Mutating an antibody Fv against an iron-only hydrogenase system regulator

The binder covered a patch of a bacterial iron-only hydrogenase system regulator made up of two loops, the adjoining helices and part of a strand. The patch mixed small hydrophobic residues with histidines and acidic side chains.

Target sequence: MPLEKHVIFGVHITDRIHHVDPVQHLFTEFGCSIRTRLGLHEAQKDFCSPNGLIVLEMVGDDDTHKEFIDKLNAIEGVEAQQMVFDHP

Starting Fv: VH: QVQLLQSGAELVRPGSSVKISCKASGYTFTSYYIHWVKQRPGQGLEWIGQIYPPNGRTHYNGNFRDKATLTADKSSSTAYMHLSSLTSEDSAVYFCARRSEESPAFAYWGQGTLVTVSA VL: DIQMTQSPASLSVSVGETVTITCRASENIGNYLIWYQQKQGKSPQLLVYAADNLADGVPSRFSGSGSGTQYSLKINSLQSEDFGSYYCQHAYLAPRTFGAGTKLEIK

Backbone model:
Amino acid sequence: MPLEKHVIFGVHITDRIHHVDPVQHLFTEFGCSIRTRLGLHEAQKDFCSPNGLIVLEMVGDDDTHKEFIDKLNAIEGVEAQQMVFDHP
Amino acid sequence: QVQLLQSGAELVRPGSSVKISCKASGYTFTSYYIHWVKQRPGQGLEWIGQIYPPNGRTHYNGNFRDKATLTADKSSSTAYMHLSSLTSEDSAVYFCARRSEESPAFAYWGQGTLVTVSA
Amino acid sequence: DIQMTQSPASLSVSVGETVTITCRASENIGNYLIWYQQKQGKSPQLLVYAADNLADGVPSRFSGSGSGTQYSLKINSLQSEDFGSYYCQHAYLAPRTFGAGTKLEIK
Repeated sequence: MPLEKHVIFGVHITDRIHHVDPVQHLFTEFGCSIRTRLGLHEAQKDFCSPNGLIVLEMVGDDDTHKEFIDKLNAIEGVEAQQMVFDHP
Repeated sequence: QVQLLQSGAELVRPGSSVKISCKASGYTFTSYYIHWVKQRPGQGLEWIGQIYPPNGRTHYNGNFRDKATLTADKSSSTAYMHLSSLTSEDSAVYFCARRSEESPAFAYWGQGTLVTVSA
Repeated sequence: DIQMTQSPASLSVSVGETVTITCRASENIGNYLIWYQQKQGKSPQLLVYAADNLADGVPSRFSGSGSGTQYSLKINSLQSEDFGSYYCQHAYLAPRTFGAGTKLEIK
């Protein structure tokens, strides 16, 4: 098997309470391309942060990743960026 | 109470440009997107784009990417739409809008700004 | 881009009748479907959000329904103030496109 790239999505959700449902719908649509999902928020003091940060470890081809990140960035309140680590 | 107050009607010549303002009050301006919508006389609604005032991030309908430029001034709680290279196709009423507190639906609308492009 | 196909383009009906306006999305929009009413010369007003939730102050003769790609707005027992234009809009992925509208006219 050829070595796979490591592709990480960072997904920032501003105004979290009102924007999370479209993100979940999209995650379901692309669920087969998500290997690992890690949610980050401040939860140390009786509060959940209004902003959310999600880290995704991705699998699958580059075209699917481009479609997914473009759709994420098309959701109001969402900014998504990716990091790609090649295996030479 | 949430209000969006738009600048007044504009009569402009073809090839020129216009800048429409939308002054927000009654809420924290930096907490919500401002959306812009076009309506030509006797026609339907067309979503132009959106801006997030804290960082100025925008998304445009592809039909308007070379026509409209959205900006926001946090210090005056005012959003702006700049329309360039005006033609008769740009004659319309332009609205700004903001979502409700509970849903992405546009619950708050400006009164509209009529732009008339005439030779 | 997600296309919204709204029908019919116009209806001519009488007070007291029941009408249904439909809106089809070109892809699944996850119930992020909105209905607006617009009177001549006025700004649009929110009627329904999330496919089936009535906005505050909207009479119960209005109802929204649907899921996935197919949505409807129903107006029971039309009143004279219900005549005007109706638009659907999705609130899923930008661009947040509108349907072409339905003009509801008195017969």

Residues are numbered sequentially along each chain, not by an antibody scheme. All structures and binding changes were computed, and none was measured experimentally.

The first design combined heavy-chain Tyr52→Ala and Arg57→Ala, and was predicted to bind worse than the starting Fv. These CDR-H2 residues had rested against target Thr14 and Glu79, respectively. Truncating both probably removed support at that edge, but the new complex was too uncertain to read for contacts. The starting Fv remained the best design so far.

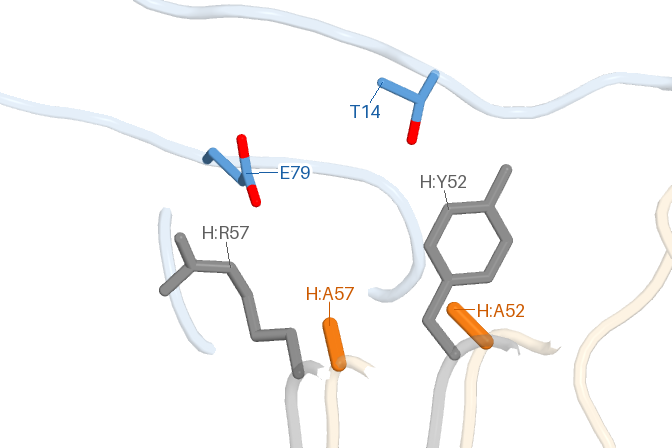
Heavy-chain Tyr52→Ala and Arg57→Ala near target Thr14 and Glu79, with old side chains in gray, new ones in orange and target residues in blue. Dashes in these pictures mark polar contacts in a single prediction; the text follows the consensus of the predictions, so the two can differ.

Heavy-chain Tyr32→Leu with light-chain Tyr32→Val was predicted to be beneficial. The light-chain tyrosine had lain against target Asp21 and Pro22, hydrogen bonding to the Asp21 backbone, whereas valine made a hydrophobic contact with target Val20. The heavy-chain leucine only grazed target Asp15, which gained a salt bridge from heavy-chain Arg99. Either mutation could have been responsible, and both were carried forward.

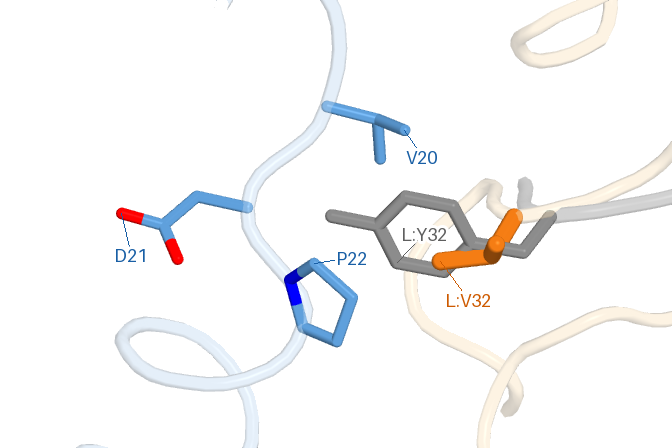
Light-chain Tyr32→Val beside target Val20, Asp21 and Pro22.

With light-chain Gly30→Asp and Asn31→Asp in CDR-L1, predicted binding was reduced. Both positions lost their faint contact with target Val20, and light-chain Asn28 left target His25. Added negative charge may have been unwelcome near target Asp21.

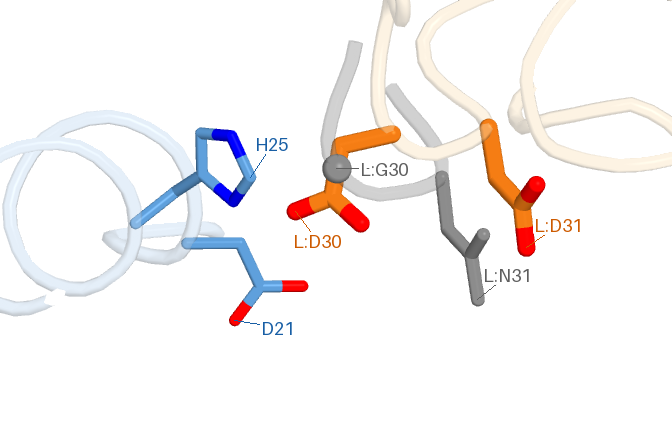
Light-chain Gly30→Asp and Asn31→Asp near target Asp21 and His25.

Light-chain Val32→Ser and Tyr92→Glu left predicted binding essentially unchanged. Serine gave up the valine's contact with target Val20. Glutamate, in CDR-L3, lay against target Pro22 and His25 as tyrosine had, and added a hydrogen bond to His25 that may have offset the loss. Neither mutation was kept.

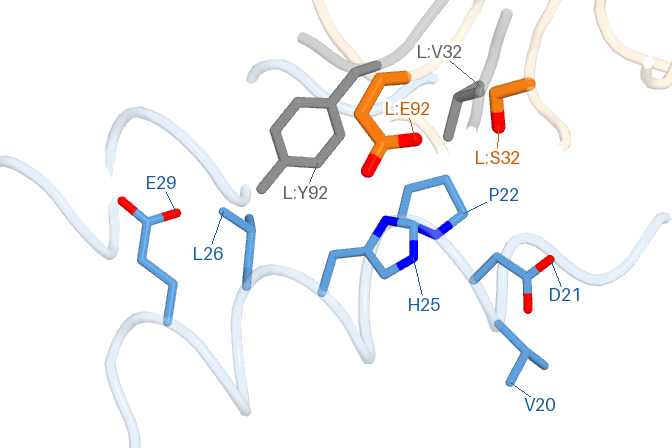
Light-chain Val32→Ser and Tyr92→Glu with target Val20, Pro22 and His25.

The modelled interface deteriorated with light-chain Asn28→Arg and Asn53→Gly. The asparagines had met target His25 and, lightly, His19, while neither replacement made a lasting contact. A short polar side chain probably suited the site beside His25 better than a long cationic one.

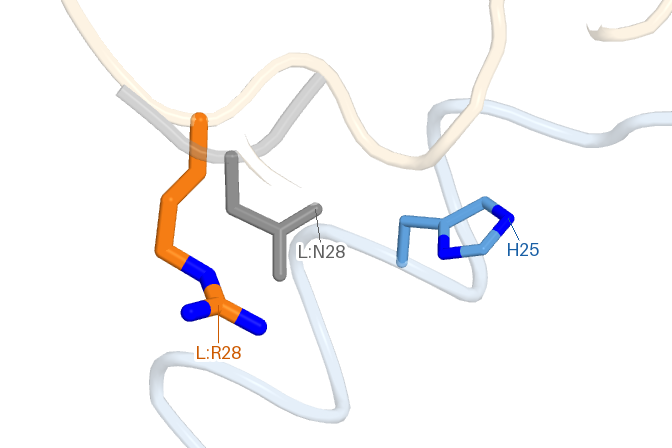
Light-chain Asn28→Arg near target His25.

Heavy-chain Arg99→Leu and Glu102→Asp, both in CDR-H3, gave a lower predicted affinity. Leucine touched target His18 but could not replace the arginine's salt bridge to target Asp15, and the shorter aspartate lost the glutamate's contact with target His19. Heavy-chain His35 also lost its hydrogen bond to target Glu76, so weaker pairing with the target's acids was a plausible cause.

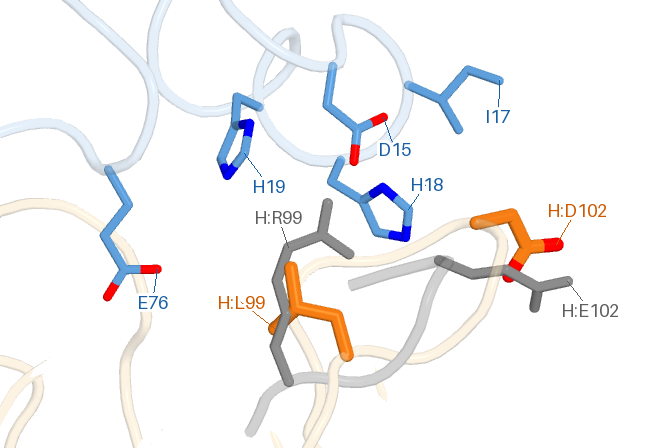
Heavy-chain Arg99→Leu and Glu102→Asp with target Asp15, His18, His19 and Glu76.

The design carrying heavy-chain Tyr33→Phe and Pro104→Tyr was predicted to bind far better. Phenylalanine in CDR-H1 kept the same contacts with target Glu76 and Gly77. In CDR-H3, proline had reached only target Ile17, but tyrosine spanned Ile17, Val20, Pro22 and Glu76, suggesting that its ring filled a largely hydrophobic space between the target's loops. Light-chain Asn28 also gained hydrogen bonds to target His25. This became the best design so far.

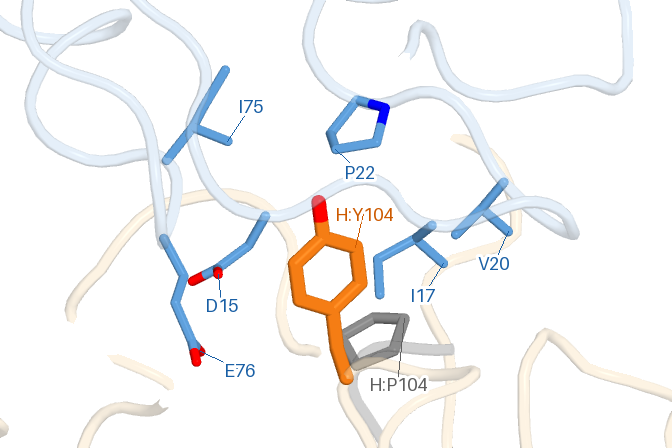
Heavy-chain Pro104→Tyr among target Ile17, Val20, Pro22 and Glu76.

Heavy-chain Ser103→Gly together with light-chain Leu93→Phe was predicted to be deleterious. Glycine made a backbone hydrogen bond to target His18, and phenylalanine retained the leucine's contacts with target Lys71, Ala74 and Ile75. Heavy-chain Arg57 came away from target Glu79, but the contacts otherwise offered little explanation.

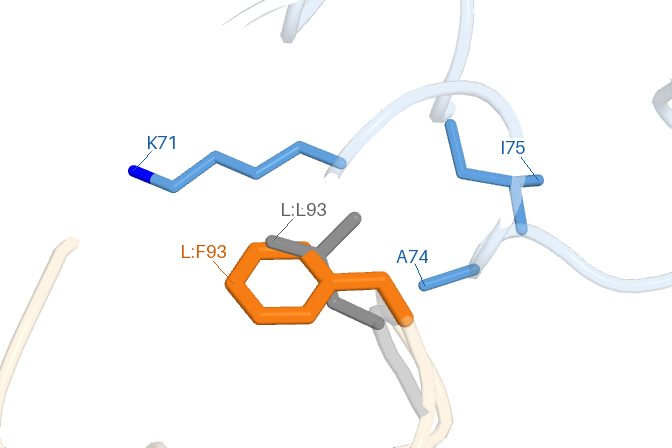
Light-chain Leu93→Phe against target Lys71, Ala74 and Ile75.

For light-chain Val32→Ala and Tyr92→Arg, predicted affinity was much lower. Alanine scarcely reached target Val20. Arginine hydrogen bonded to target His25 but left Pro22, and light-chain Asn28 lost its bonds to His25. Since serine at light-chain 32 had been tolerated in an earlier design, the arginine was the stronger suspect.

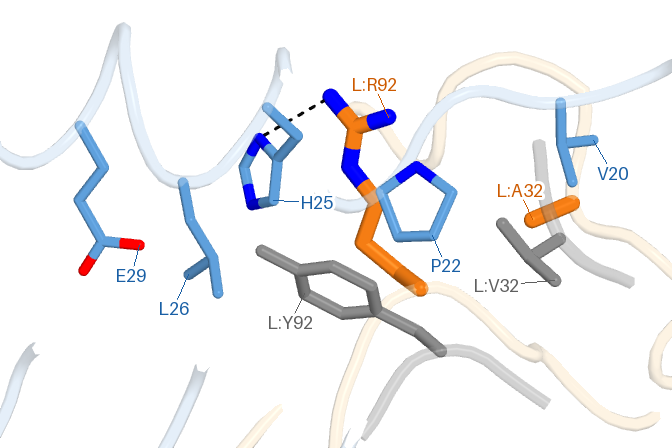
Light-chain Val32→Ala and Tyr92→Arg near target Val20, Pro22 and His25.

Heavy-chain Phe33→His and Tyr104→Pro sharply reduced predicted binding. Histidine gained a hydrogen bond to target Glu76 but lost Gly77. The restored proline again touched only target Ile17, giving up Val20, Pro22 and Glu76, and heavy-chain Arg99 lost its salt bridge to Glu76. The new hydrogen bond apparently could not make up for the missing ring.

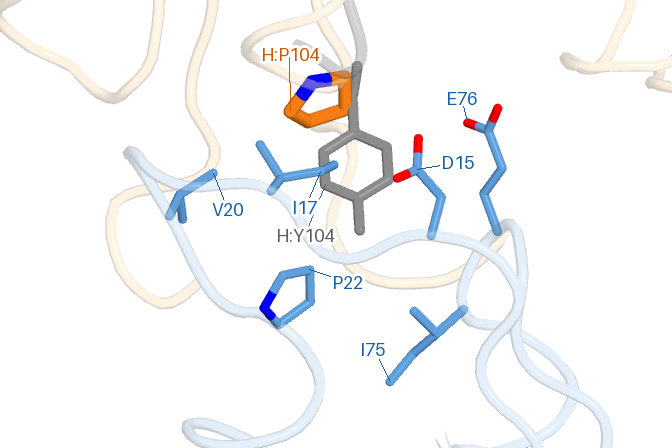
Heavy-chain Tyr104→Pro with target Ile17, Val20, Pro22 and Glu76.

Heavy-chain Tyr104→Gln paired with light-chain Asn28→Leu was predicted to be strongly deleterious. Glutamine kept only target Ile17 from the tyrosine's contacts, suggesting that a flexible polar side chain covered this surface poorly. Leucine could not reproduce the asparagine's hydrogen bonding to target His25 and only brushed it.

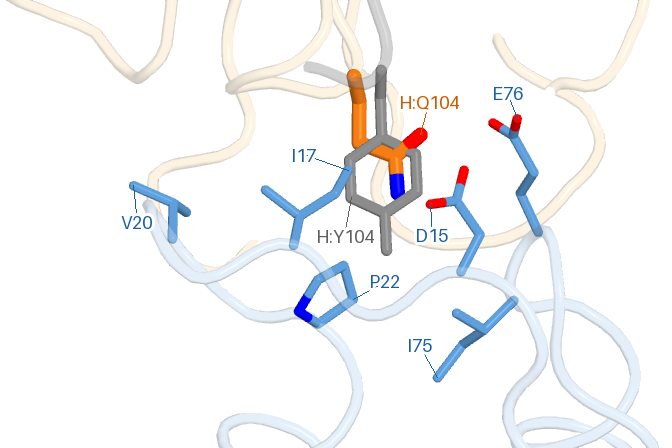
Heavy-chain Tyr104→Gln among target Ile17, Val20, Pro22 and Glu76.

Heavy-chain His59→Ala and Tyr104→Phe were together predicted to be neutral. Phenylalanine covered the same target residues as tyrosine, implying that the ring mattered more than the hydroxyl. Alanine lost the histidine's contact with target Ala74 at no evident cost. The best design so far was retained.

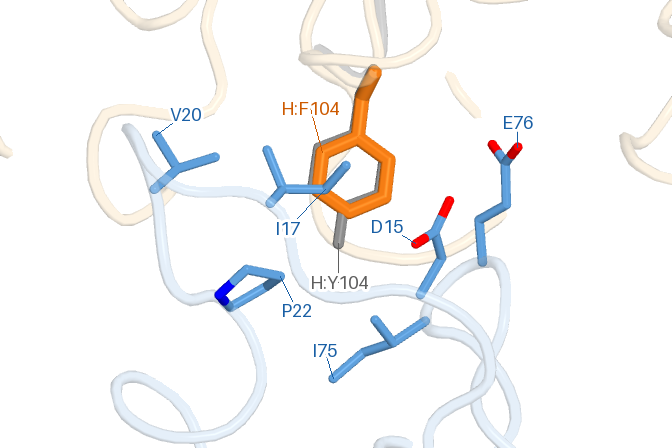
Heavy-chain Tyr104→Phe against target Ile17, Val20, Pro22 and Glu76.

With heavy-chain Tyr104→Arg and light-chain Gly30→Tyr, the modelled interface deteriorated greatly. Arginine abandoned the hydrophobic patch to hydrogen bond with target His19 and the His18 backbone, and the salt bridge from heavy-chain Arg99 to target Glu76 disappeared. The new light-chain tyrosine leaned on target His25, which glycine had only skimmed, while light-chain Asn28 lost its hydrogen bonds there.

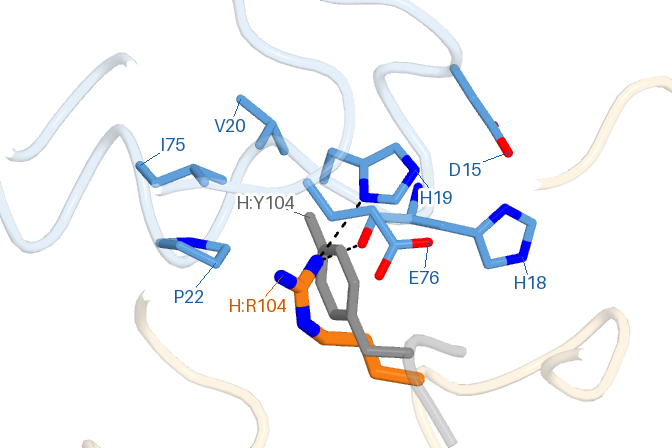
Heavy-chain Tyr104→Arg with target His18, His19, Val20 and Pro22.

Light-chain Gly30→Tyr, this time with light-chain Arg96→Tyr, was predicted to bind far worse. In CDR-L3, the salt bridge to target Glu76 gave way to hydrogen bonds with the backbone of target Ala74 and Glu76, removing a counter-charge from that acid. Light-chain Tyr30 again met target His25, and light-chain Asn28 lost that contact entirely. Both changes could have contributed.

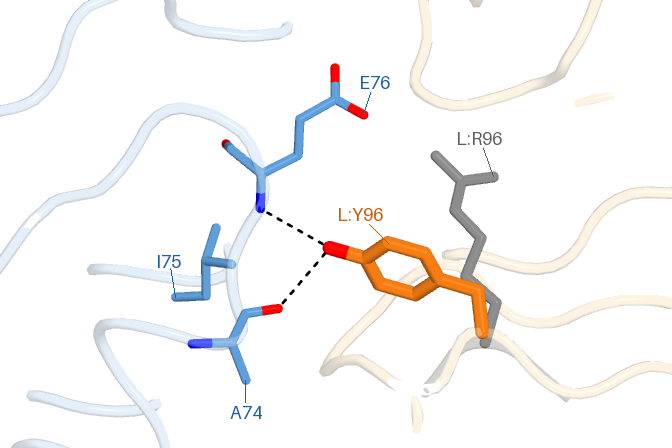
Light-chain Arg96→Tyr beside target Ala74, Ile75 and Glu76.

Heavy-chain Gln50→Lys and light-chain Leu93→Tyr lowered predicted affinity substantially. Lysine, like glutamine, stayed at the fringe of target Glu76 and formed no salt bridge. Tyrosine kept target Lys71 and Ala74 but lost Ile75. As with phenylalanine at this position, heavy-chain Arg57 left target Glu79, so a ring here may have shifted the binder's seating.

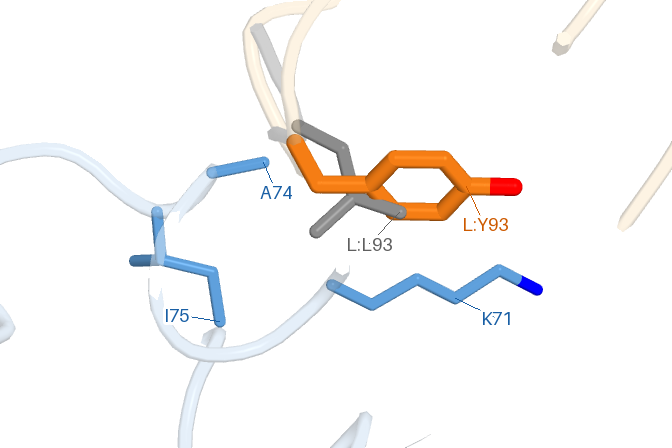
Light-chain Leu93→Tyr near target Lys71, Ala74 and Ile75.

Predicted binding was about the same after heavy-chain Phe33→Pro and light-chain Tyr92→Leu. Proline still contacted target Glu76, though not Gly77, and leucine preserved the tyrosine's contacts with target Pro22 and His25. Neither position seemed to need an aromatic ring, but the pair was not carried forward.

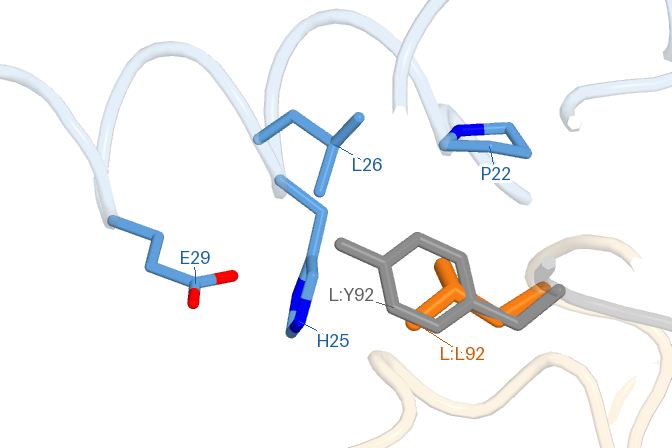
Light-chain Tyr92→Leu against target Pro22 and His25.

The combination of light-chain Gly30→Met and Ala50→Lys was predicted to bind worse. Lysine in CDR-L2 kept the alanine's slight contact with target His19 but not with Val20. Methionine settled against target His25, and light-chain Asn28 lost its hold there. Every replacement of light-chain Gly30 had coincided with such a loss, suggesting that a side chain here disturbed the neighbouring asparagine.

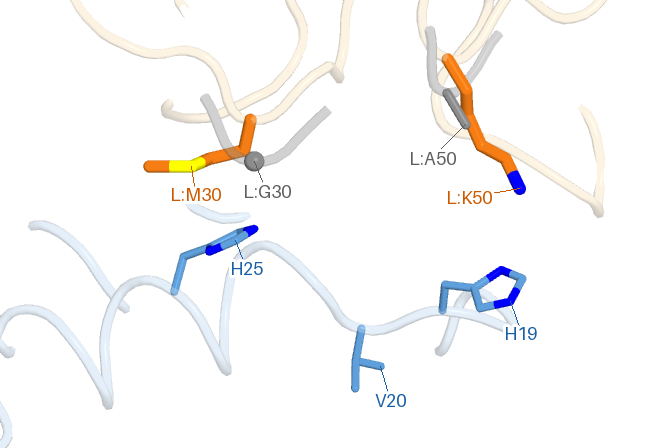
Light-chain Gly30→Met and Ala50→Lys near target His19, Val20 and His25.

The best design overall carried heavy-chain Tyr32→Leu, Tyr33→Phe and Pro104→Tyr, and light-chain Tyr32→Val. Its interface was modelled with confidence, and it was predicted to bind far better than the starting Fv.

Final Fv: VH: QVQLLQSGAELVRPGSSVKISCKASGYTFTSLFIHWVKQRPGQGLEWIGQIYPPNGRTHYNGNFRDKATLTADKSSSTAYMHLSSLTSEDSAVYFCARRSEESYAFAYWGQGTLVTVSA VL: DIQMTQSPASLSVSVGETVTITCRASENIGNVLIWYQQKQGKSPQLLVYAADNLADGVPSRFSGSGSGTQYSLKINSLQSEDFGSYYCQHAYLAPRTFGAGTKLEIK

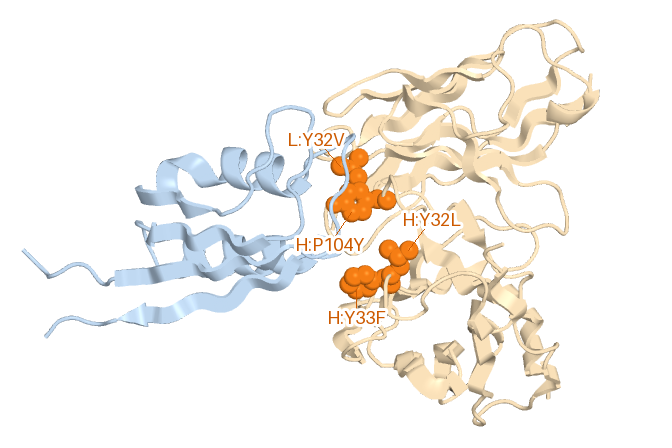
The final complex, with the target in pale blue, the binder in pale orange and side chains that differ from the start as orange spheres.

Above all, the predictions favored tyrosine or phenylalanine at heavy-chain 104, covering target Ile17, Val20 and Pro22 beside Glu76. They also favored arginines at heavy-chain 99 and light-chain 96 to pair with target Asp15 and Glu76, supported by heavy-chain His35 at Glu76 and Arg57 at Glu79. Around target His25, they preferred a hydrogen-bonding asparagine at light-chain 28, glycine at 30, and a residue at 92 that also reached target Pro22, as tyrosine, leucine and glutamate did. Valine at light-chain 32 suited target Val20, and leucine at light-chain 93 suited target Lys71, Ala74 and Ile75.

The predictions disfavored proline, glutamine or arginine at heavy-chain 104, removal of the charge-pairing arginines, arginine at light-chain 28 or 92, any tested side chain at light-chain 30, and aromatic rings at light-chain 93. Because mutations were always made in pairs, these preferences remain inferences, firmest where different designs agreed.